Researcher: A tryptophan on a strand of peptide deformylase marks the site this nanobody faces.

The target sequence is MTIRRILKFPHPDLRARAEVVTVFDDGLQQLVADLLDTMRDAPGIGITAPHVGVLKRVVVIELADGQGVRSYINPAIEWASDVLVRNMEGSVSMPGMNDEVERPAAIRIRYQDVSGTAQTQEADGLLAVCLQHEIDQLDGIFWLYRLSRLKRDRLIKRFEKQQRIQIA

The starting binder is QVQLQESGGGLVQAGGSLRLSCAASGSLSRFFAMGWYRQAPGKEREQVAGILRSGSTYYADSVKGRFTISRDNDTVYLQMNSLKPEDTAVYYCAAADATGTYSRSDYDYWGQGTQVTVSS

Backbone model:
């Protein structure tokens, strides 16, 4: 069990584009395991390697849907529905903050598993929301930048106030 | 080569119901997603409902609770209840499959459309 330090907003790596994984070895498997342990400890339902300062395109998701842990290496959205839905989102990198984000209701992705085998998956509901959120993070798009400017500015101000109180 | 054909459109009074059908020239199992769009005169085409190969469904807010999308092996349906004059439009069936050129926003196959008119 290895818990990695989660980077907090506004750390610059949360805005950096993550690199493609080209080597599928024991190091990758260890990173996925550490991300899972870190996510469960936070707690969260999704995490990326960038959230712990590793700029690689690795996502781990665990939902309460009976399907266990999902790992996605180099995921990309290849199709998205025109129907949009609103869902409450937050990040392990901005604890205590959440708001509604509008996203496509359904997606199809391509990705690789931890052994490097090509995969595809259709998703809707909470899984689709989580995948889009985490893929954005791999692209350096922190979730609050999907909000309107008014909502984003309010959240940043509230988070900064929270952080000052905790330091004090 | 894939052909989609809509049926079931027509004229109905407000508060009424219609059921649209969309048949493919082959099995629907090849499509990972299907959906219904509509276009009213002078407006942009909008997606009102979709269904994934898994059977999962999703709806635009304007029709949620009133419209139900479903499918069997050969046909996708749109049950439209509590119809309103603003539901008047040409309704199109659309489908996407794994063998098409992927595009972030588009379905690969479209029907010719069926007119739905809701009178006040």

Modeller: All structures and effects on binding here are computed, so they are plausible guesses rather than measurements. With each chain numbered sequentially, not by an antibody scheme, that tryptophan is target Trp79. Binder Phe32, Ala33 and Tyr107 lie against it, Leu52 and Tyr58 cover neighbouring loops, and framework Tyr37 and Gln47 hydrogen-bond to target Asp82.

Researcher: Each trial alters the parent sequence, the best binder so far. Is p.Arg53Lys with p.Ser105Lys predicted to be better?

Modeller: No, it is predicted comparable and is not kept. Binder Arg53 has no steady contact, and lysine only grazes target Glu122. Position 105 trades faint contact with target Ala80 and Asp82 for faint contact with Trp79.

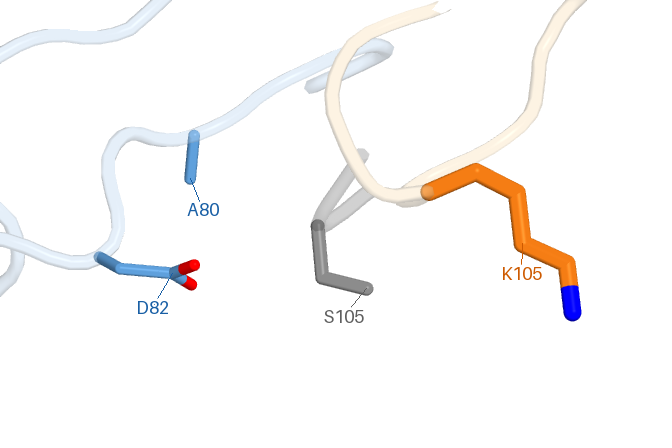
Binder p.Ser105Lys near target Ala80 and Asp82, with the old side chain gray, the new one orange and target residues blue. In every panel, a dashed line is a polar contact in that particular model; the text goes by what most predictions agree on, which may be fewer bonds.

Researcher: Does p.Ser103Val bind more tightly than the parent sequence?

Modeller: No, predicted binding is essentially unchanged, so serine stays. This CDR3 serine only brushes target Glu78 and Trp79, and valine finds no lasting partner, so little seems to be at stake.

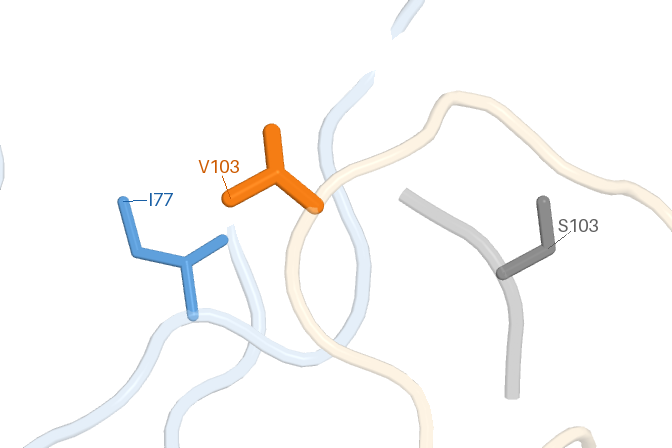
Binder p.Ser103Val near target Ile77, with the old binder laid onto the new pose.

Researcher: Give me a call on p.Phe32Tyr with p.Thr57His: keep, cut, or indifferent?

Modeller: Cut; predicted binding worsens greatly. Binder Phe32 in CDR1 rests against target Trp79, Arg108 and Glu122, while binder Thr57 just reaches target Asp124. The variant cannot be placed reliably. The phenylalanine has more to lose, but this trial cannot separate the substitutions.

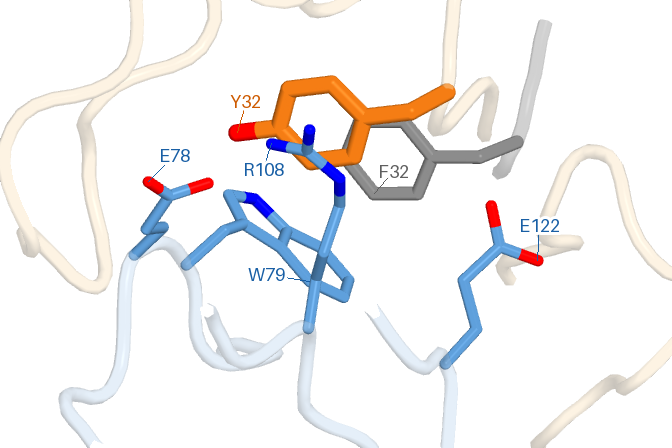
Binder p.Phe32Tyr among target Glu78, Trp79, Arg108 and Glu122.

Researcher: Is the combination of p.Phe32Arg, p.Ala96Val and p.Ser103Asn predicted to be better?

Modeller: No, it is predicted far worse, with an uncertain pose. Arginine would replace an aromatic ring with a positive charge near target Arg108, a possible repulsion. Binder Ala96 and Ser103 both skim target Trp79, and their substitutions may contribute.

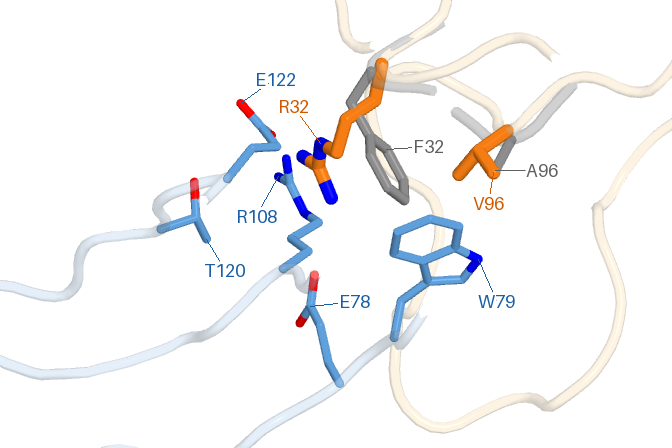
Binder p.Phe32Arg and p.Ala96Val laid onto the earlier pose, near target Trp79, Arg108 and Glu122.

Researcher: Does p.Thr57Arg tighten binding?

Modeller: No, computed binding is about the same, and threonine stays. Arginine could in principle pair with target Asp124, but like threonine it makes only glancing contact.

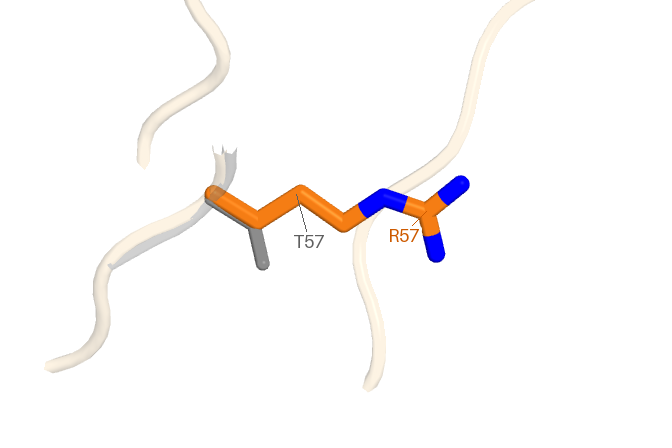
Binder p.Thr57Arg, with no target residue close enough to draw.

Researcher: What is your call on p.Tyr107Trp?

Modeller: Keep; predicted binding improves, and this becomes the parent sequence. Both the old and new CDR3 rings lie against target Trp79. The larger indole probably offers that same partner more nonpolar surface.

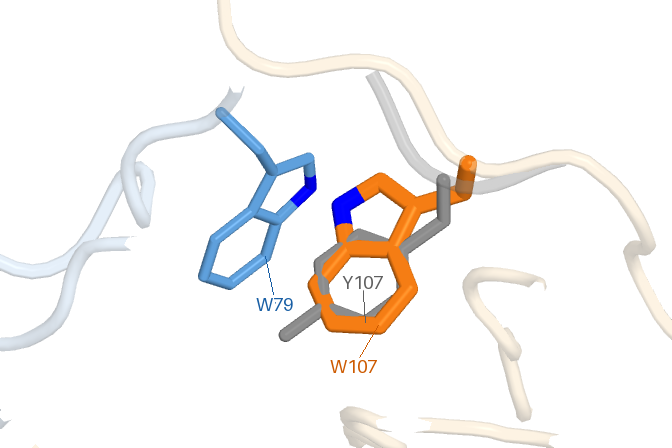
Binder p.Tyr107Trp beside target Trp79.

Researcher: Is p.Phe32Tyr alone predicted to be the better binder?

Modeller: No, it is predicted far worse. Adding just a hydroxyl leaves the binder without a dependable pose. Perhaps the space between target Trp79, Arg108 and Glu122 cannot accommodate a polar group at the ring's tip.

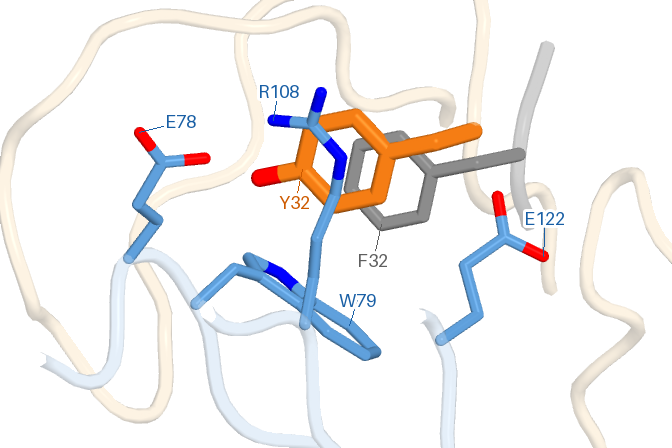
Binder p.Phe32Tyr with target Glu78, Trp79, Arg108 and Glu122.

Researcher: Does p.Ala33Val with p.Tyr58Phe bind more tightly?

Modeller: No, modelled binding is essentially unchanged, so neither is adopted here. Binder position 33 still meets target Trp79, and ring 58 still covers target Ser81, Val83, Ala105 and Ala106, suggesting its hydroxyl is dispensable. Binder Gln47 also settles against target Asp82, without evident benefit.

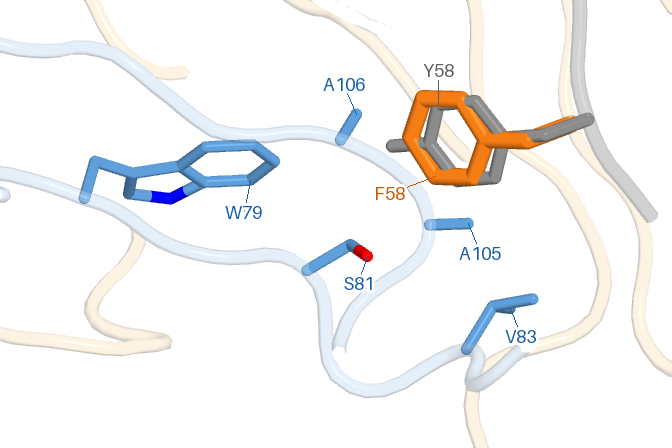
Binder p.Tyr58Phe beside target Ser81, Val83, Ala105 and Ala106.

Researcher: Keep, cut, or indifferent on p.Ser56Asn, p.Tyr58Arg and p.Ala98Arg together?

Modeller: Cut; expected binding is much weaker, and the placement is unreliable. In the parent sequence, Ser56 hydrogen-bonds to target Asp124, and the binder's Ala98 backbone to target Arg108. Either bond could be disturbed, and arginine may poorly suit the largely nonpolar patch beneath binder Tyr58.

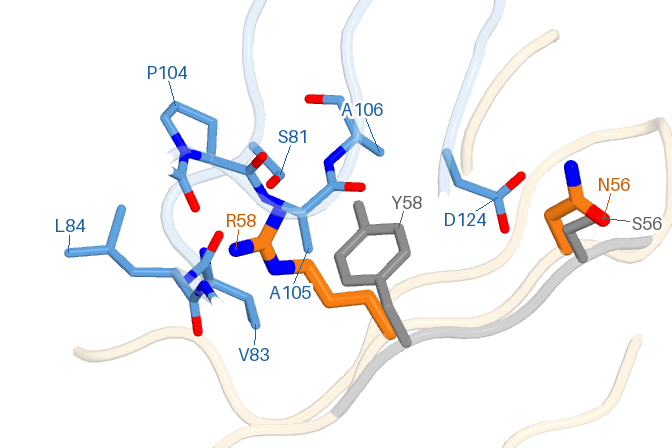
Binder p.Tyr58Arg and p.Ser56Asn laid onto the earlier pose, near target Val83, Ala105, Ala106 and Asp124.

Researcher: Is p.Phe32Gln with p.Arg104Met predicted to be better?

Modeller: No, it is predicted far worse and has no convincing pose. Binder Arg104 only grazes target Glu78, Trp79 and Ala80. Losing the binder's Phe32 ring for a flexible, polar amide seems the likelier cause, though it is not isolated.

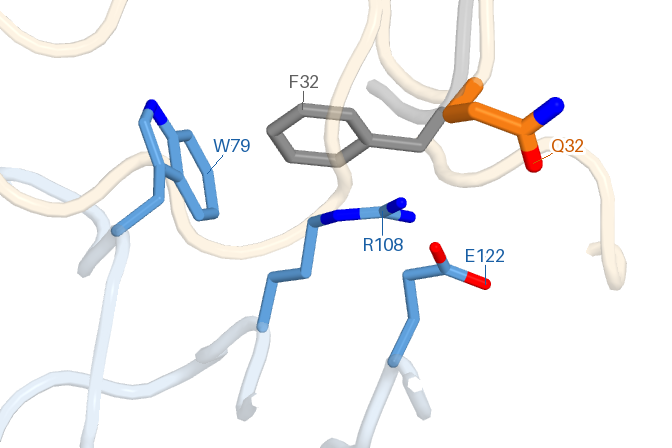
Binder p.Phe32Gln laid onto the earlier pose, beside target Trp79, Arg108 and Glu122.

Researcher: Do p.Tyr58Phe, p.Ala96Phe and p.Ser103Leu together tighten binding?

Modeller: No, predicted binding is far weaker, and the new contacts are uncertain. Binder Phe58 is tolerated in an earlier trial, and Ser103 scarcely reaches target Glu78. That casts suspicion on binder Ala96, where a bulky ring in place of a methyl could crowd nearby target Trp79.

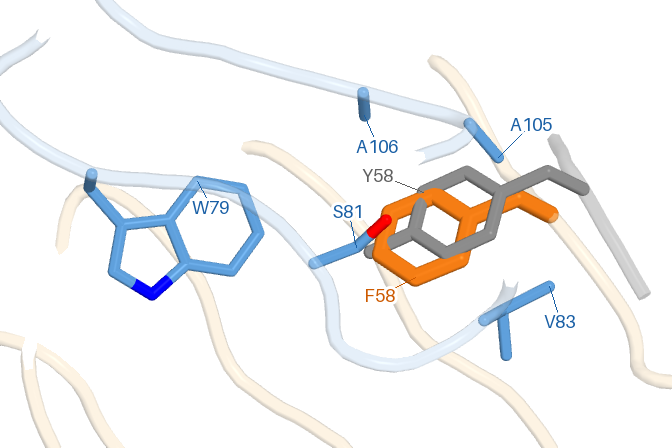
Binder p.Tyr58Phe with target Trp79, Ser81, Val83, Ala105 and Ala106.

Researcher: Your call on p.Ala33Val, p.Tyr58Phe and p.Thr99Glu?

Modeller: Keep; computed binding improves, and all three enter the parent sequence. Binder Val33 retains the contact with target Trp79, and binder Phe58 covers the same loop patch. That pair alone is neutral, so p.Thr99Glu appears to make the difference in this background. Neither threonine nor glutamate steadily touches the target, so the contacts do not explain why.

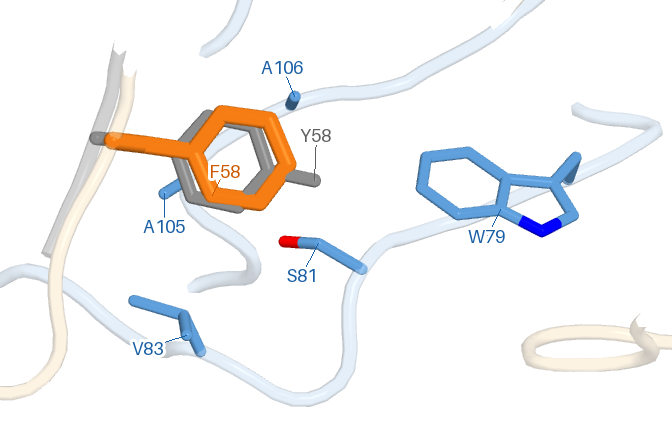
Binder p.Tyr58Phe near target Ser81, Val83, Ala105 and Ala106.

Researcher: Is p.Tyr102Ile with p.Ser103Asp predicted to be better?

Modeller: No, it is predicted worse. Binder Tyr102 now leans on target Trp79, whereas isoleucine lies against target Glu78. Binder position 103 still brushes that glutamate, but with a negative charge. Lost aromatic contact, repulsion or both may be responsible.

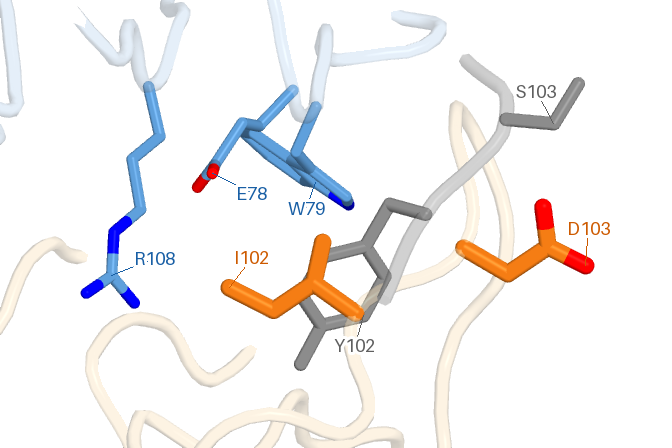
Binder p.Tyr102Ile and p.Ser103Asp near target Glu78, Trp79 and Arg108.

Researcher: Does the variant with p.Leu52Asp, p.Ser56Ala and p.Phe58Asn bind more tightly?

Modeller: No, modelled binding is far weaker, with no trustworthy placement. Binder Leu52 sits against target Ala106 and Asp124, binder Ser56 skims that aspartate, and binder Phe58 covers the patch around target Val83. Making both nonpolar side chains polar plausibly undoes this CDR2 packing, though no single substitution can be blamed.

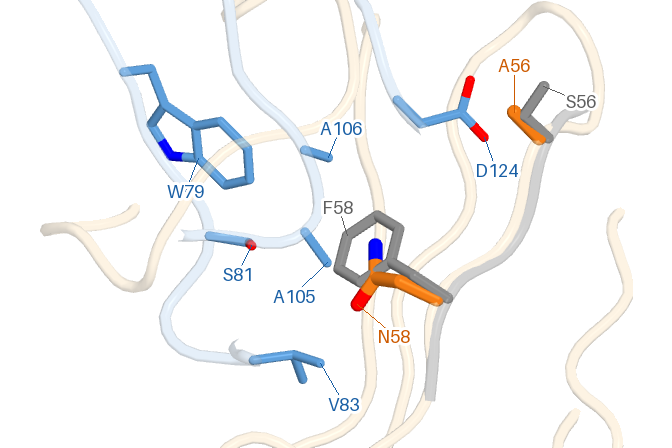
Binder p.Phe58Asn and p.Ser56Ala laid onto the earlier pose, near target Val83, Ala105, Ala106 and Asp124.

Researcher: Keep, cut, or indifferent on p.Phe32Lys, p.Val33Arg and p.Asp97Ser?

Modeller: Cut; predicted binding worsens sharply, and the pose is unresolved. Two nonpolar neighbours of target Trp79 become positive, while binder Asp97, lightly touching target Arg108, loses its negative charge. Poorer packing and repulsion from that arginine are both plausible.

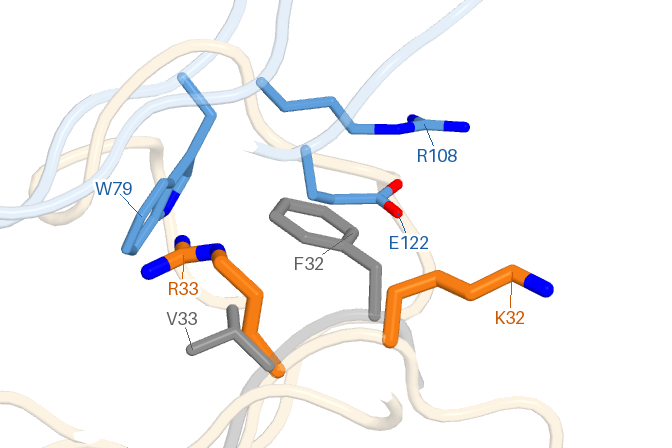
Binder p.Phe32Lys and p.Val33Arg laid onto the earlier pose, beside target Trp79, Arg108 and Glu122.

Researcher: Is p.Tyr102Arg with p.Ser105Gly predicted to be better?

Modeller: Yes, it is predicted better, and both join the parent sequence. Binder position 102 exchanges packing against target Trp79 for a salt bridge with Glu78. Binder Ser105 hydrogen-bonds to target Asp82 and the Ala80 backbone, whereas glycine merely grazes target Trp79 and Ala80. The charge pair may outweigh those lost bonds, or glycine's flexibility may help.

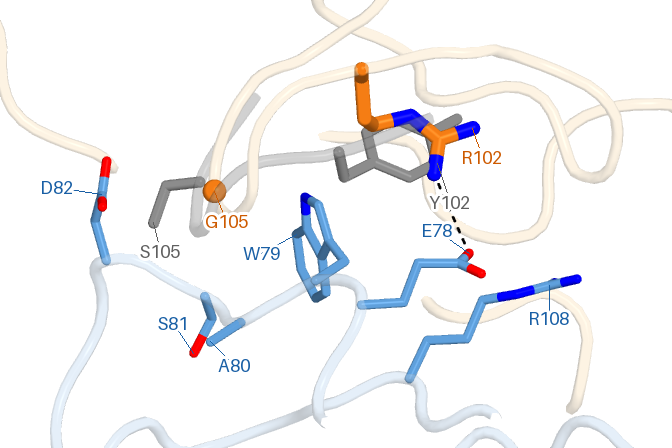
Binder p.Tyr102Arg and p.Ser105Gly near target Glu78, Trp79, Ala80 and Asp82.

Researcher: Does p.Arg102Leu with p.Asp106Gly bind more tightly?

Modeller: No, expected binding is weaker. Leucine rests against target Trp79 but cannot form the salt bridge with Glu78, and binder Arg104 loses its packing against target Ile77. Binder position 106 goes from faint contact with target Trp79 to a backbone hydrogen bond, apparently too little compensation.

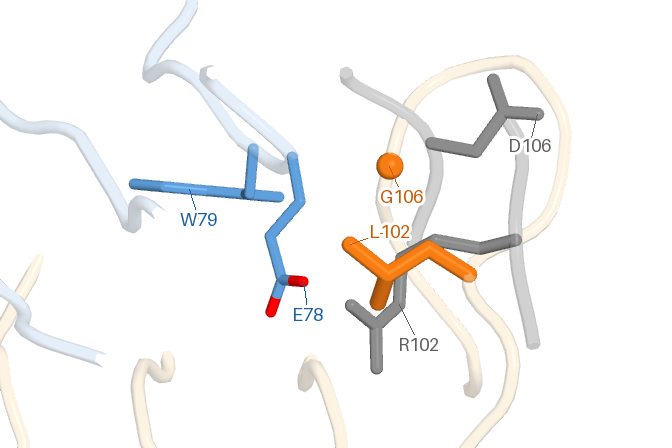
Binder p.Arg102Leu and p.Asp106Gly beside target Glu78 and Trp79.

Researcher: Which design is best overall?

Modeller: The one carrying p.Ala33Val, p.Tyr58Phe, p.Thr99Glu, p.Tyr102Arg, p.Ser105Gly and p.Tyr107Trp. It is predicted far better than the start, with a confidently modelled interface.

Its sequence is QVQLQESGGGLVQAGGSLRLSCAASGSLSRFFVMGWYRQAPGKEREQVAGILRSGSTFYADSVKGRFTISRDNDTVYLQMNSLKPEDTAVYYCAAADAEGTRSRGDWDYWGQGTQVTVSS

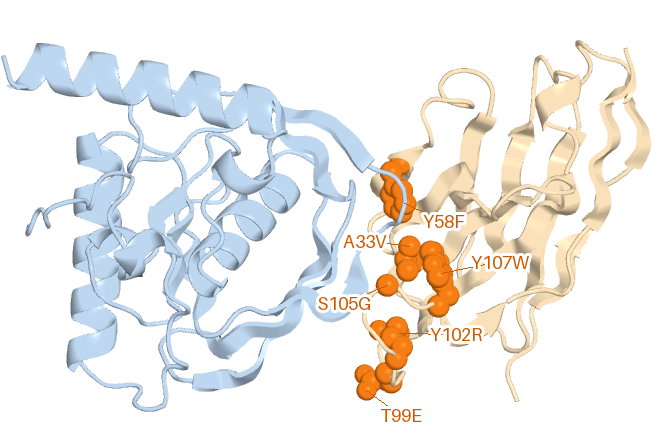
The whole final complex, target pale blue and binder pale orange, with side chains that differ from the start as orange spheres.

Researcher: What does this target want from a binder?

Modeller: The predictions favor nonpolar side chains around target Trp79: phenylalanine at binder position 32, alanine or valine at 33, and tryptophan at 107. They also favor binder Leu52 and an aromatic ring at 58 over the patch containing target Val83, Ala105 and Ala106.

Polar contacts surround that packing. Binder Arg102, Arg53 and Asp61 form salt bridges with target Glu78, Glu122 and Arg86 respectively, although Arg53 also sits near the like charge of target Arg108. Binder Tyr37 and Gln47 hydrogen-bond to the target's Asp82 loop, and binder Ala98 uses its backbone to reach target Arg108. No trial isolates the value of these polar contacts.

The clearest thing to avoid is replacing binder Phe32, even with tyrosine. Less certainly, since the substitutions come in groups, the predictions disfavor polar side chains at binder positions 52 and 58, bulk at 96, and isoleucine or leucine at 102, where they favor arginine facing target Glu78.